Q: The target is the Tetratricopeptide TPR_2 repeat protein from Pseudanabaena sp. ABRG5-3: MYFYLNPQPSYALPQQSPTLISSLDAAALYARGVQKQRKGDFKGAIADYTASIRLNPKNADAYFNRGFVNRIRELGGNL

The starting nanobody, numbered sequentially like the target, is: EVQLVESGGGLVQPGGSLRLSCTASGMISGNPVMGWYRQAPGNQRELAATIVNDDVTIYADSVKGRFTISRDKNTVYLQMNSLKPEDTAVYYCHLFQRGPRYTFLDYWGQGTQVTVSS

Predicted starting complex, target first:
């Protein structure tokens, strides 16, 4: 049975700022949402924008784009 | 607060062309999304085309290759080529923009009739 070597070394590992990690992941999710929106995958775009907003709730463009895609789905049929 | 003035509808034979235009005026904020929706009698209103950031376009499958949306500032255009009877509908200009505190505002034109018939 192997144990992790000494729990103290886990505190010595580089640890990125939670805010920075959240912003980088949020930006990637936002960009993926935009690509899905362009392809007409509106459900996927909404999911990605929602996940992006959870990680960075200050990205106004993510809220706007999600709102727009929701409105398209409310007003139109299949694209 | 925002007014949309549409023009360009009319009667045309199958295979013909029309160009719709819509000018938005009033309290337009940010970079709104503009587009065209259509509604045939007895049907739900559906997206025909929309344009985001003056270059990202979305088309309904039924109009791809025949319709082209473009935008110059607050004026949106829909070039409709190779028109078919099934394109007969009232076409509505739509503007979607930011409201206060992450809210959204929709505006609609009064519609312009497009009739494709021999």
């Amino acid at each position: 049975m192997y144990f992790y070597l000494n729990p103290q070394p886990s505190y010595a590992l580089p640890q990125q700022s939670p805010t920075l990690i959240s912003s980088l992941d949020a930006a990637a999710l936002y960009a993926r949402g935009v690509q899905k929106q362009r392809k007409g995958d509106f459900k996927g775009a909404i999911a990605d924008y929602t996940a992006s907003i959870r990680l960075n709730p200050k990205n106004a463009d993510a809220y706007f784009n999600r709102g727009f895609v929701n409105r398209i789905r409310e007003l139109g049929g299949n694209l | 607060e925002v007014q949309l003035v549409e023009s360009g509808g009319g009667l045309v034979q199958p295979g013909g062309s029309l160009r719709l235009s819509c000018t938005a005026s009033g309290m337009i904020s940010g970079n709104p999304v503009m587009g065209w929706y259509r509604q045939a009698p007895g049907n739900q209103r559906e997206l025909a085309a929309t344009i985001v950031n003056d270059d990202v376009t979305i088309y309904a499958d039924s109009v791809k290759g025949r319709f082209t949306i473009s935008r110059d500032k607050n004026t949106v255009y829909l070039q409709m080529n190779s028109l078919k009877p099934e394109d007969t509908a009232v076409y509505y200009c739509h503007l979607f923009q930011r409201g206060p505190r992450y809210t959204f505002l929709d505006y609609w034109g009064q519609g312009t009739q497009v009739t494709v018939s021999s």

A: All structures and binding outcomes here are predictions from modeled interfaces, not measurements.

Q: The first mutant changes the nanobody's histidine 94 to tyrosine. This CDR3 residue only grazes target Leu75. What happens?

A: It is predicted to bind better and becomes the running best. Tyr94 rests against Leu75, probably because the larger ring reaches that hydrophobic side chain more fully. Elsewhere, binder Ile58 gains target Gln37, while binder Tyr102 and Asp106 lose their packing against target Ala60 and Arg71, respectively.

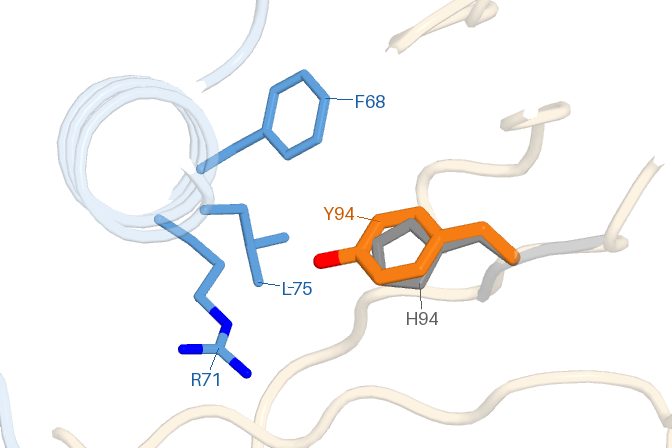
Histidine 94 to tyrosine near Phe68, Arg71 and Leu75, with the old side chain gray and overlaid on the new pose, the new one orange and the target blue. The close-ups each come from a single predicted structure, whose polar contacts are dashed; the description keeps to bonds found in a majority of the models.

Q: What about leucine 105 to arginine, in CDR3? The leucine has no lasting target contact.

A: The mutant ranks about the same, so the running best stays. The arginine finds no steady partner either.

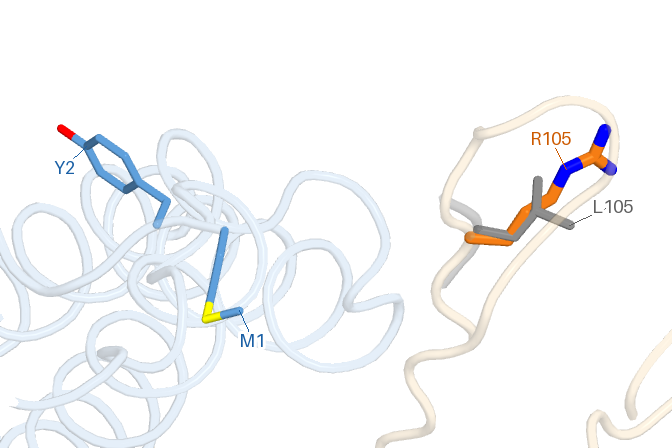
Leucine 105 to arginine, with target Met1 and Tyr2.

Q: And glycine 30 to serine, at a CDR1 position with no steady contact?

A: Predicted binding is essentially unchanged, and the substitution is dropped. Serine also stays out of the interface.

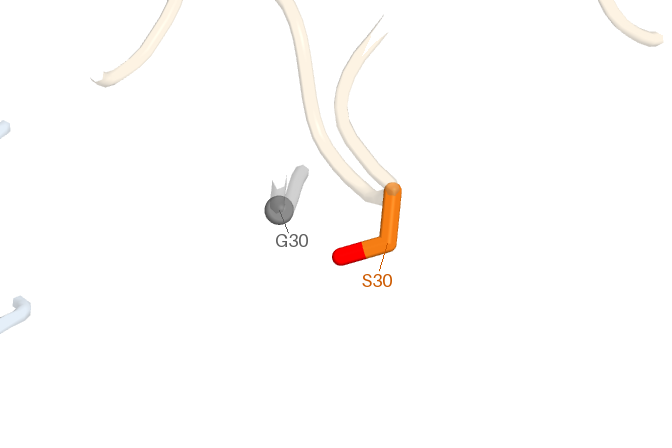
Glycine 30 to serine, with no target residue close enough to draw.

Q: In CDR3, Tyr102 lies against target Tyr63. How does tyrosine 102 to arginine fare?

A: It ranks higher and is carried forward. Arg102 has no steady target contact, so the contacts do not explain the gain.

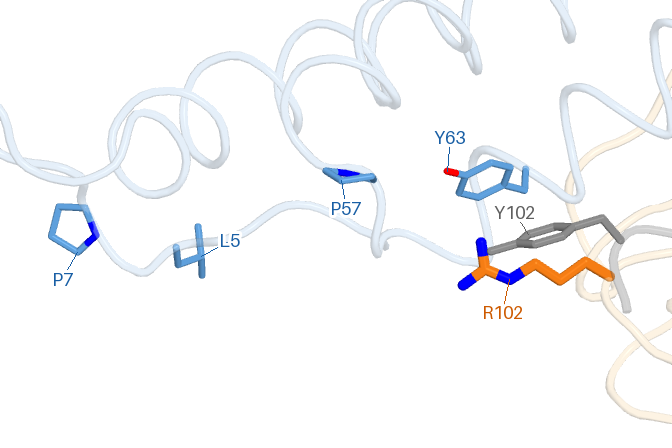
Tyrosine 102 to arginine, with target Leu5, Pro7, Pro57 and Tyr63.

Q: Suppose glycine 30 to serine and leucine 105 to arginine join glutamine 97 to phenylalanine. Of the old residues, only Gln97 in CDR3 meets the target, brushing Phe64.

A: The ranking hardly moves, and none is kept. Phe97 still only brushes Phe64 and the other two remain unengaged, so the added ring seems to find little to cover.

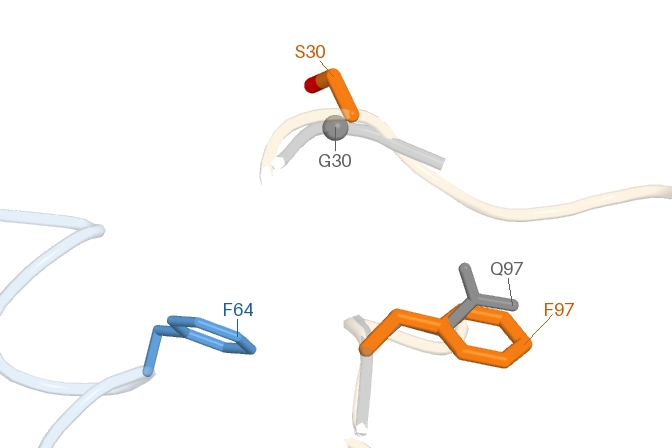
Glutamine 97 to phenylalanine and glycine 30 to serine, with target Phe64.

Q: Next come threonine 50 to asparagine, phenylalanine 96 to tryptophan and glutamine 97 to arginine. Thr50 in CDR2 contacts target Phe68, Phe96 in CDR3 covers target Phe64, Gly67, Phe68 and Arg71, and Gln97 skims Phe64.

A: This mutant is predicted to bind far worse and is discarded. No reliable pose emerges. Tryptophan may crowd the helix, or asparagine may suit Phe68 poorly, but the effects cannot be separated.

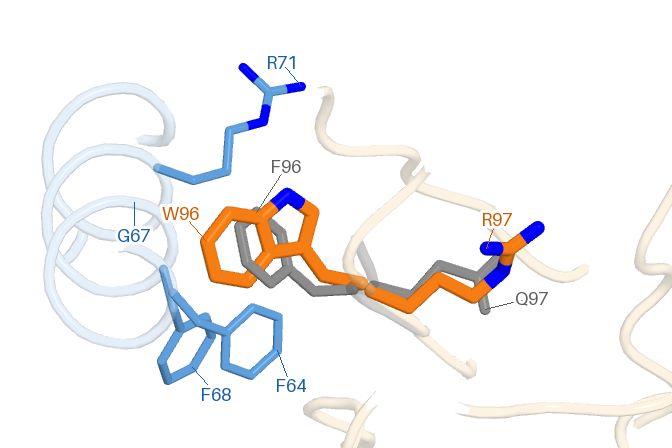
Phenylalanine 96 to tryptophan and glutamine 97 to arginine, overlaid on the earlier pose with target Phe64, Gly67, Phe68 and Arg71.

Q: What of aspartate 55 to tyrosine, isoleucine 58 to valine and aspartate 106 to glutamine? In CDR2, Asp55 grazes target Arg38, and Ile58 contacts target Gln37, Phe42 and Leu79. Asp106 in CDR3 forms a salt bridge with target Arg71.

A: Together they are predicted to destabilize the complex greatly, so the running best stands. In a different pose, Tyr55 has no steady partner, Val58 meets target Gly76 and Leu79, and Gln106 meets target Leu75. Losing the charge pair may contribute.

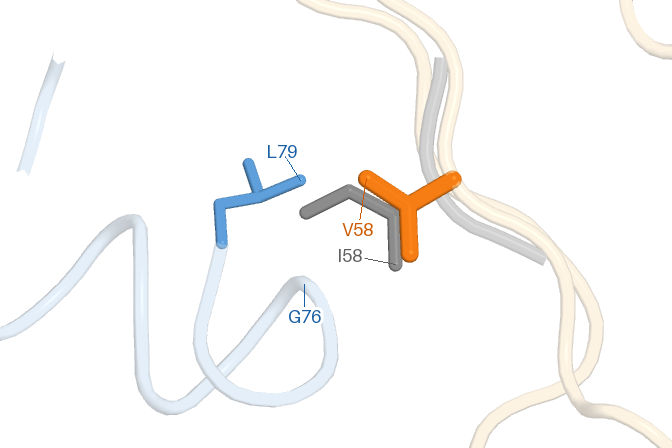
Isoleucine 58 to valine, overlaid on the new pose with target Gly76 and Leu79.

Q: Now take valine 33 to alanine, aspartate 55 to glycine and isoleucine 58 to valine. Val33 in CDR1 sits against target Phe64 and Phe68, with Asp55 and Ile58 placed as before.

A: The set is predicted to boost binding and becomes the running best. All three positions keep their partners, and binder Val52 gains target Phe68. Smaller side chains may let the surfaces settle closer, though no one substitution can take the credit.

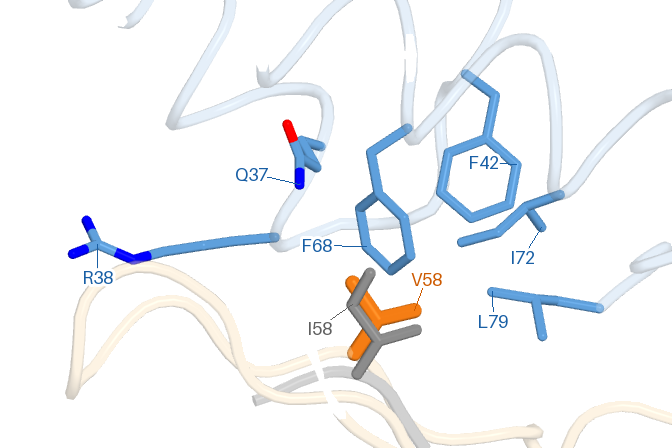
Isoleucine 58 to valine, with target Gln37, Arg38, Phe42, Phe68, Ile72 and Leu79.

Q: Within CDR2, what about asparagine 53 to threonine, glycine 55 to glutamine and valine 58 to tryptophan? Asn53 has no steady contact, Gly55 skims target Arg38, and Val58 touches target Gln37, Phe42 and Leu79.

A: The trio is predicted to stabilize the complex, and all are kept. Thr53 stays unengaged, Gln55 makes a backbone hydrogen bond with Arg38, and Trp58 spans target Gly40, Phe42 and Leu79. In the framework, binder Glu46 meets target Asn78, while binder Leu47 gains target Ile72 and a backbone hydrogen bond with Asn78. The broader interface plausibly explains the combined gain.

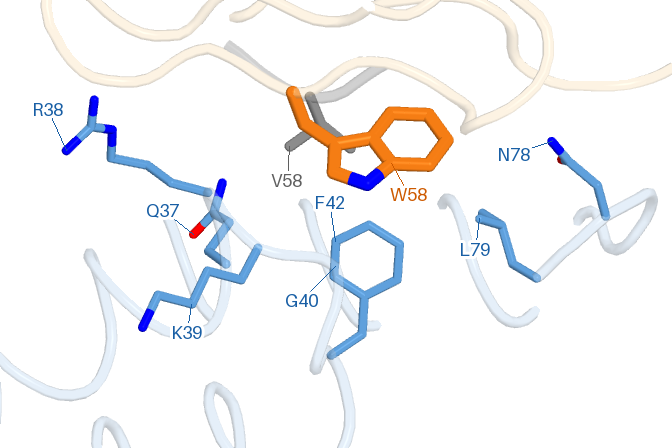
Valine 58 to tryptophan, with target residues including Gly40, Phe42, Asn78 and Leu79.

Q: Consider asparagine 31 to glycine, phenylalanine 96 to leucine and arginine 98 to proline. Asn31 in CDR1 grazes target Phe64, Arg98 in CDR3 leans on it, and Phe96 covers target Phe64, Gly67, Phe68 and Arg71.

A: The mutant ranks much lower and is set aside. It docks differently, with Gly31 unengaged, Leu96 on target Phe68, Arg71, Ile72 and Leu75, and Pro98 on Phe64 and Phe68. Losing the ring or constraining the loop with proline could be responsible.

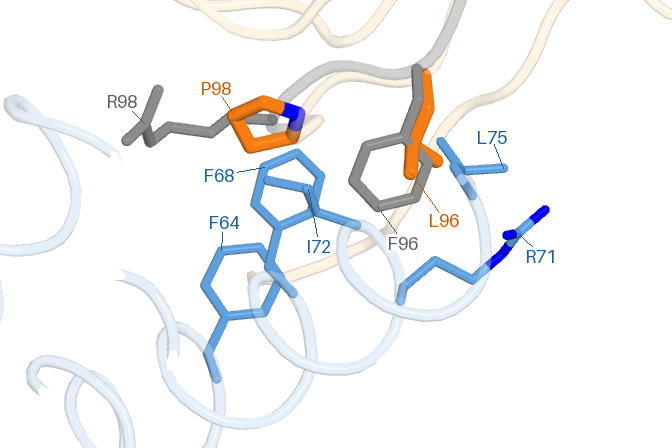
Phenylalanine 96 to leucine and arginine 98 to proline, overlaid on the new pose with target Phe64, Phe68, Arg71, Ile72 and Leu75.

Q: And arginine 98 to glutamine alone, where the arginine leans on target Phe64?

A: It is predicted to diminish binding sharply, so arginine stays. In a changed pose, Gln98 contacts target Phe64 and Phe68 and hydrogen-bonds to Asn65. Arginine's length and charge may help position the loop: in the starting design it also forms a salt bridge with target Asp61.

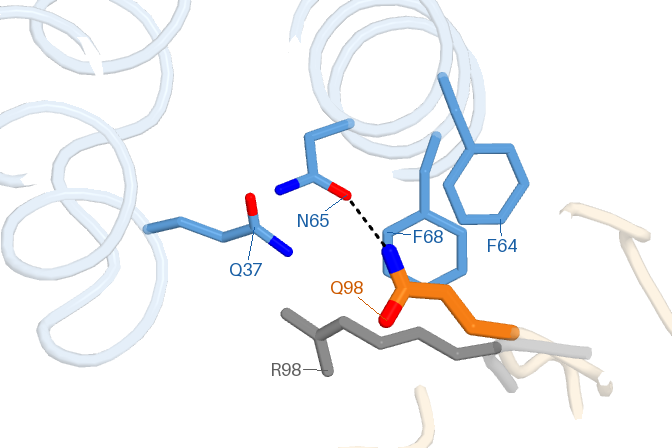
Arginine 98 to glutamine, overlaid on the new pose with target Gln37, Phe64, Asn65 and Phe68.

Q: How about proline 32 to leucine, phenylalanine 96 to leucine and arginine 98 to asparagine? Pro32 in CDR1 brushes target Phe64, which Phe96 and Arg98 both lie against.

A: The mutant is predicted to bind far worse, with no dependable pose, and is dropped. Changing three neighbors of Phe64 together may remove too much support.

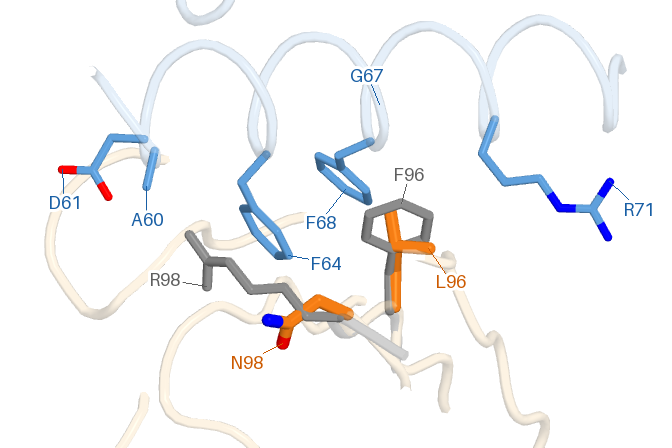
Phenylalanine 96 to leucine and arginine 98 to asparagine, overlaid on the earlier pose with target residues including Asp61, Phe64 and Phe68.

Q: What does asparagine 31 to glutamate do? The asparagine only skims target Phe64.

A: It ranks far lower, and asparagine stays. The pose changes and Glu31 has no steady partner. So light a contact does not explain so large a loss.

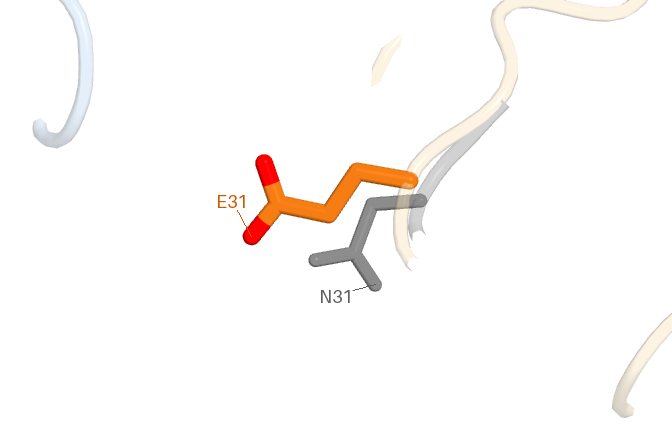
Asparagine 31 to glutamate, overlaid on the new pose, with no target residue close enough to draw.

Q: And phenylalanine 96 to histidine, replacing the ring that covers target Phe64, Gly67, Phe68 and Arg71?

A: This is predicted to bind worse and is not kept. His96 loses Gly67 but retains the others, while binder Asp106 gains packing against Arg71. A smaller, more polar ring probably fills this hydrophobic patch less well.

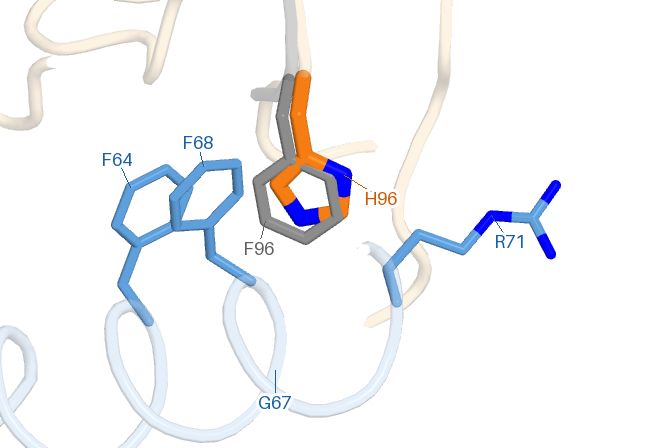
Phenylalanine 96 to histidine, with target Phe64, Gly67, Phe68 and Arg71.

Q: Take alanine 33 to threonine, phenylalanine 104 to tyrosine and aspartate 106 to threonine. Ala33 touches target Phe64 and Phe68, Phe104 in CDR3 touches target Phe64 and Gly67, and Asp106 pairs with target Arg71.

A: These are predicted to destabilize the complex severely and are dropped. No pose is trustworthy. Hydroxyls in nonpolar contacts or the missing salt bridge might be the cause.

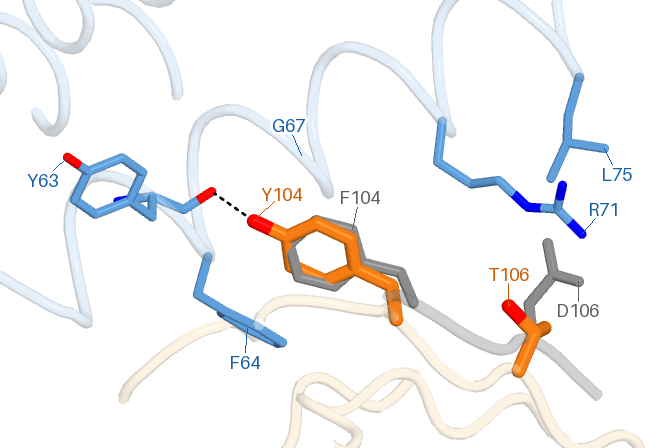
Phenylalanine 104 to tyrosine and aspartate 106 to threonine, with target Tyr63, Phe64, Gly67, Arg71 and Leu75.

Q: What about alanine 33 to valine, tryptophan 58 to isoleucine and phenylalanine 96 to leucine? Ala33 and Phe96 share target Phe64 and Phe68, and Trp58 spans target Gly40, Phe42 and Leu79.

A: The mutant ranks much lower, leaving the running best in place. The pose shifts: Val33 and Leu96 leave Phe64 and reach target Ile72, and Ile58 keeps only Leu79. New contacts arise elsewhere, but those with target Asn78 vanish. Aliphatic side chains may not replace the two broad aromatic ones.

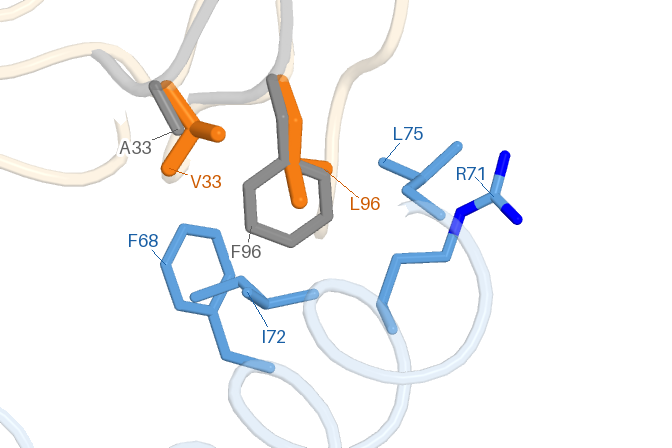
Phenylalanine 96 to leucine and alanine 33 to valine, overlaid on the new pose with target Phe68, Arg71, Ile72 and Leu75.

Q: Next are valine 52 to threonine, threonine 57 to histidine and phenylalanine 96 to glutamate. In CDR2, Val52 contacts target Phe68 and Thr57 grazes target Arg38, while Phe96 covers the patch around Phe68.

A: They are predicted to diminish binding greatly, and none is kept. No credible pose is found. Burying a charge among aromatic rings is a plausible cause, though it is not isolated here.

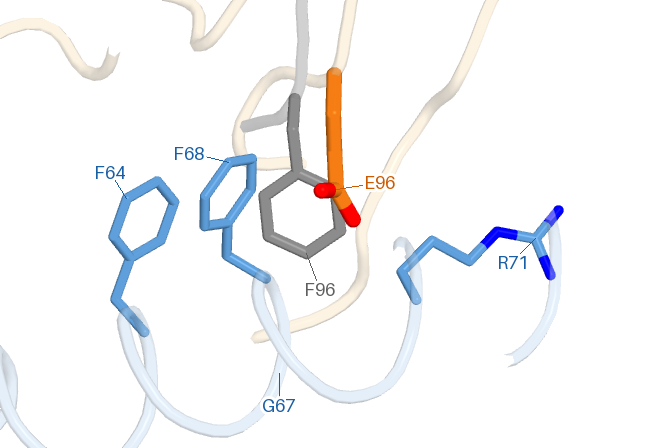
Phenylalanine 96 to glutamate, with target Phe64, Gly67, Phe68 and Arg71.

Q: And alanine 33 to leucine, threonine 57 to glutamine and aspartate 106 to isoleucine? The old residues meet target Phe64 and Phe68, graze target Arg38, and pair with target Arg71, respectively.

A: This mutant is predicted to bind far worse and is discarded. In another pose, Leu33 meets target Ile72, Leu75 and Gly76, Gln57 brushes target Leu79, and Ile106 rests on Leu75. Crowding at 33 or the lost salt bridge could displace the nanobody.

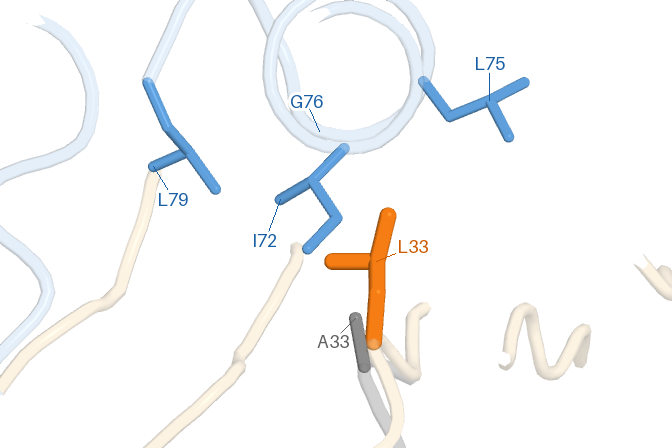
Alanine 33 to leucine, overlaid on the new pose with target Ile72, Leu75, Gly76 and Leu79.

Q: Which design is best overall?

A: The one carrying Ala33, Thr53, Gln55, Trp58, Tyr94 and Arg102. It ranks far higher than the start, with a confidently predicted interface. Its sequence is: EVQLVESGGGLVQPGGSLRLSCTASGMISGNPAMGWYRQAPGNQRELAATIVTDQVTWYADSVKGRFTISRDKNTVYLQMNSLKPEDTAVYYCYLFQRGPRRTFLDYWGQGTQVTVSS

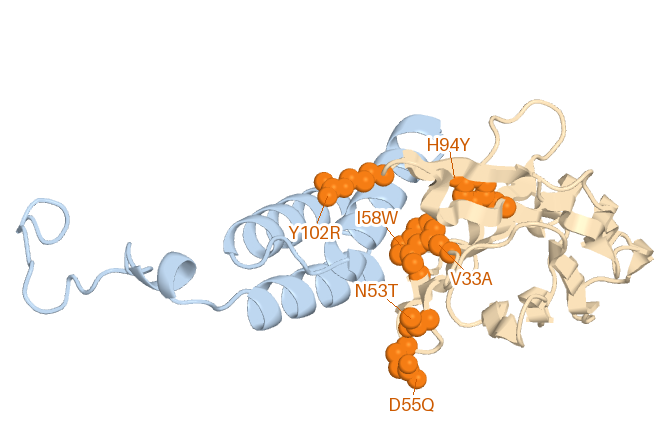
The final complex, with the target pale blue, the binder pale orange and side chains that differ from the start as orange spheres.

Q: What does this target want from a binder?

A: The predictions favor hydrophobic cover over the target's helical Phe64, Gly67 and Phe68, supplied by binder Phe96 and Phe104 with Ala33, Thr50 and Val52 alongside. Single substitutions support phenylalanine at 96, arginine at 98, asparagine at 31, tyrosine at 94 against target Leu75, and, without a clear reason, arginine at 102.

Combined substitutions suggest, less firmly, a small residue at 33, a broad ring at 58 over target Phe42 and Leu79, and an acid at 106 facing target Arg71. Backbone hydrogen bonds from binder Gln55 to target Arg38 and binder Leu47 to target Asn78 extend the interface.

The changes tried at binder positions 30 and 105 make little predicted difference. The predictions disfavor a polar residue at 96, glutamine at 98 and glutamate at 31, and every combination that removes Phe96 or Asp106 ranks far lower.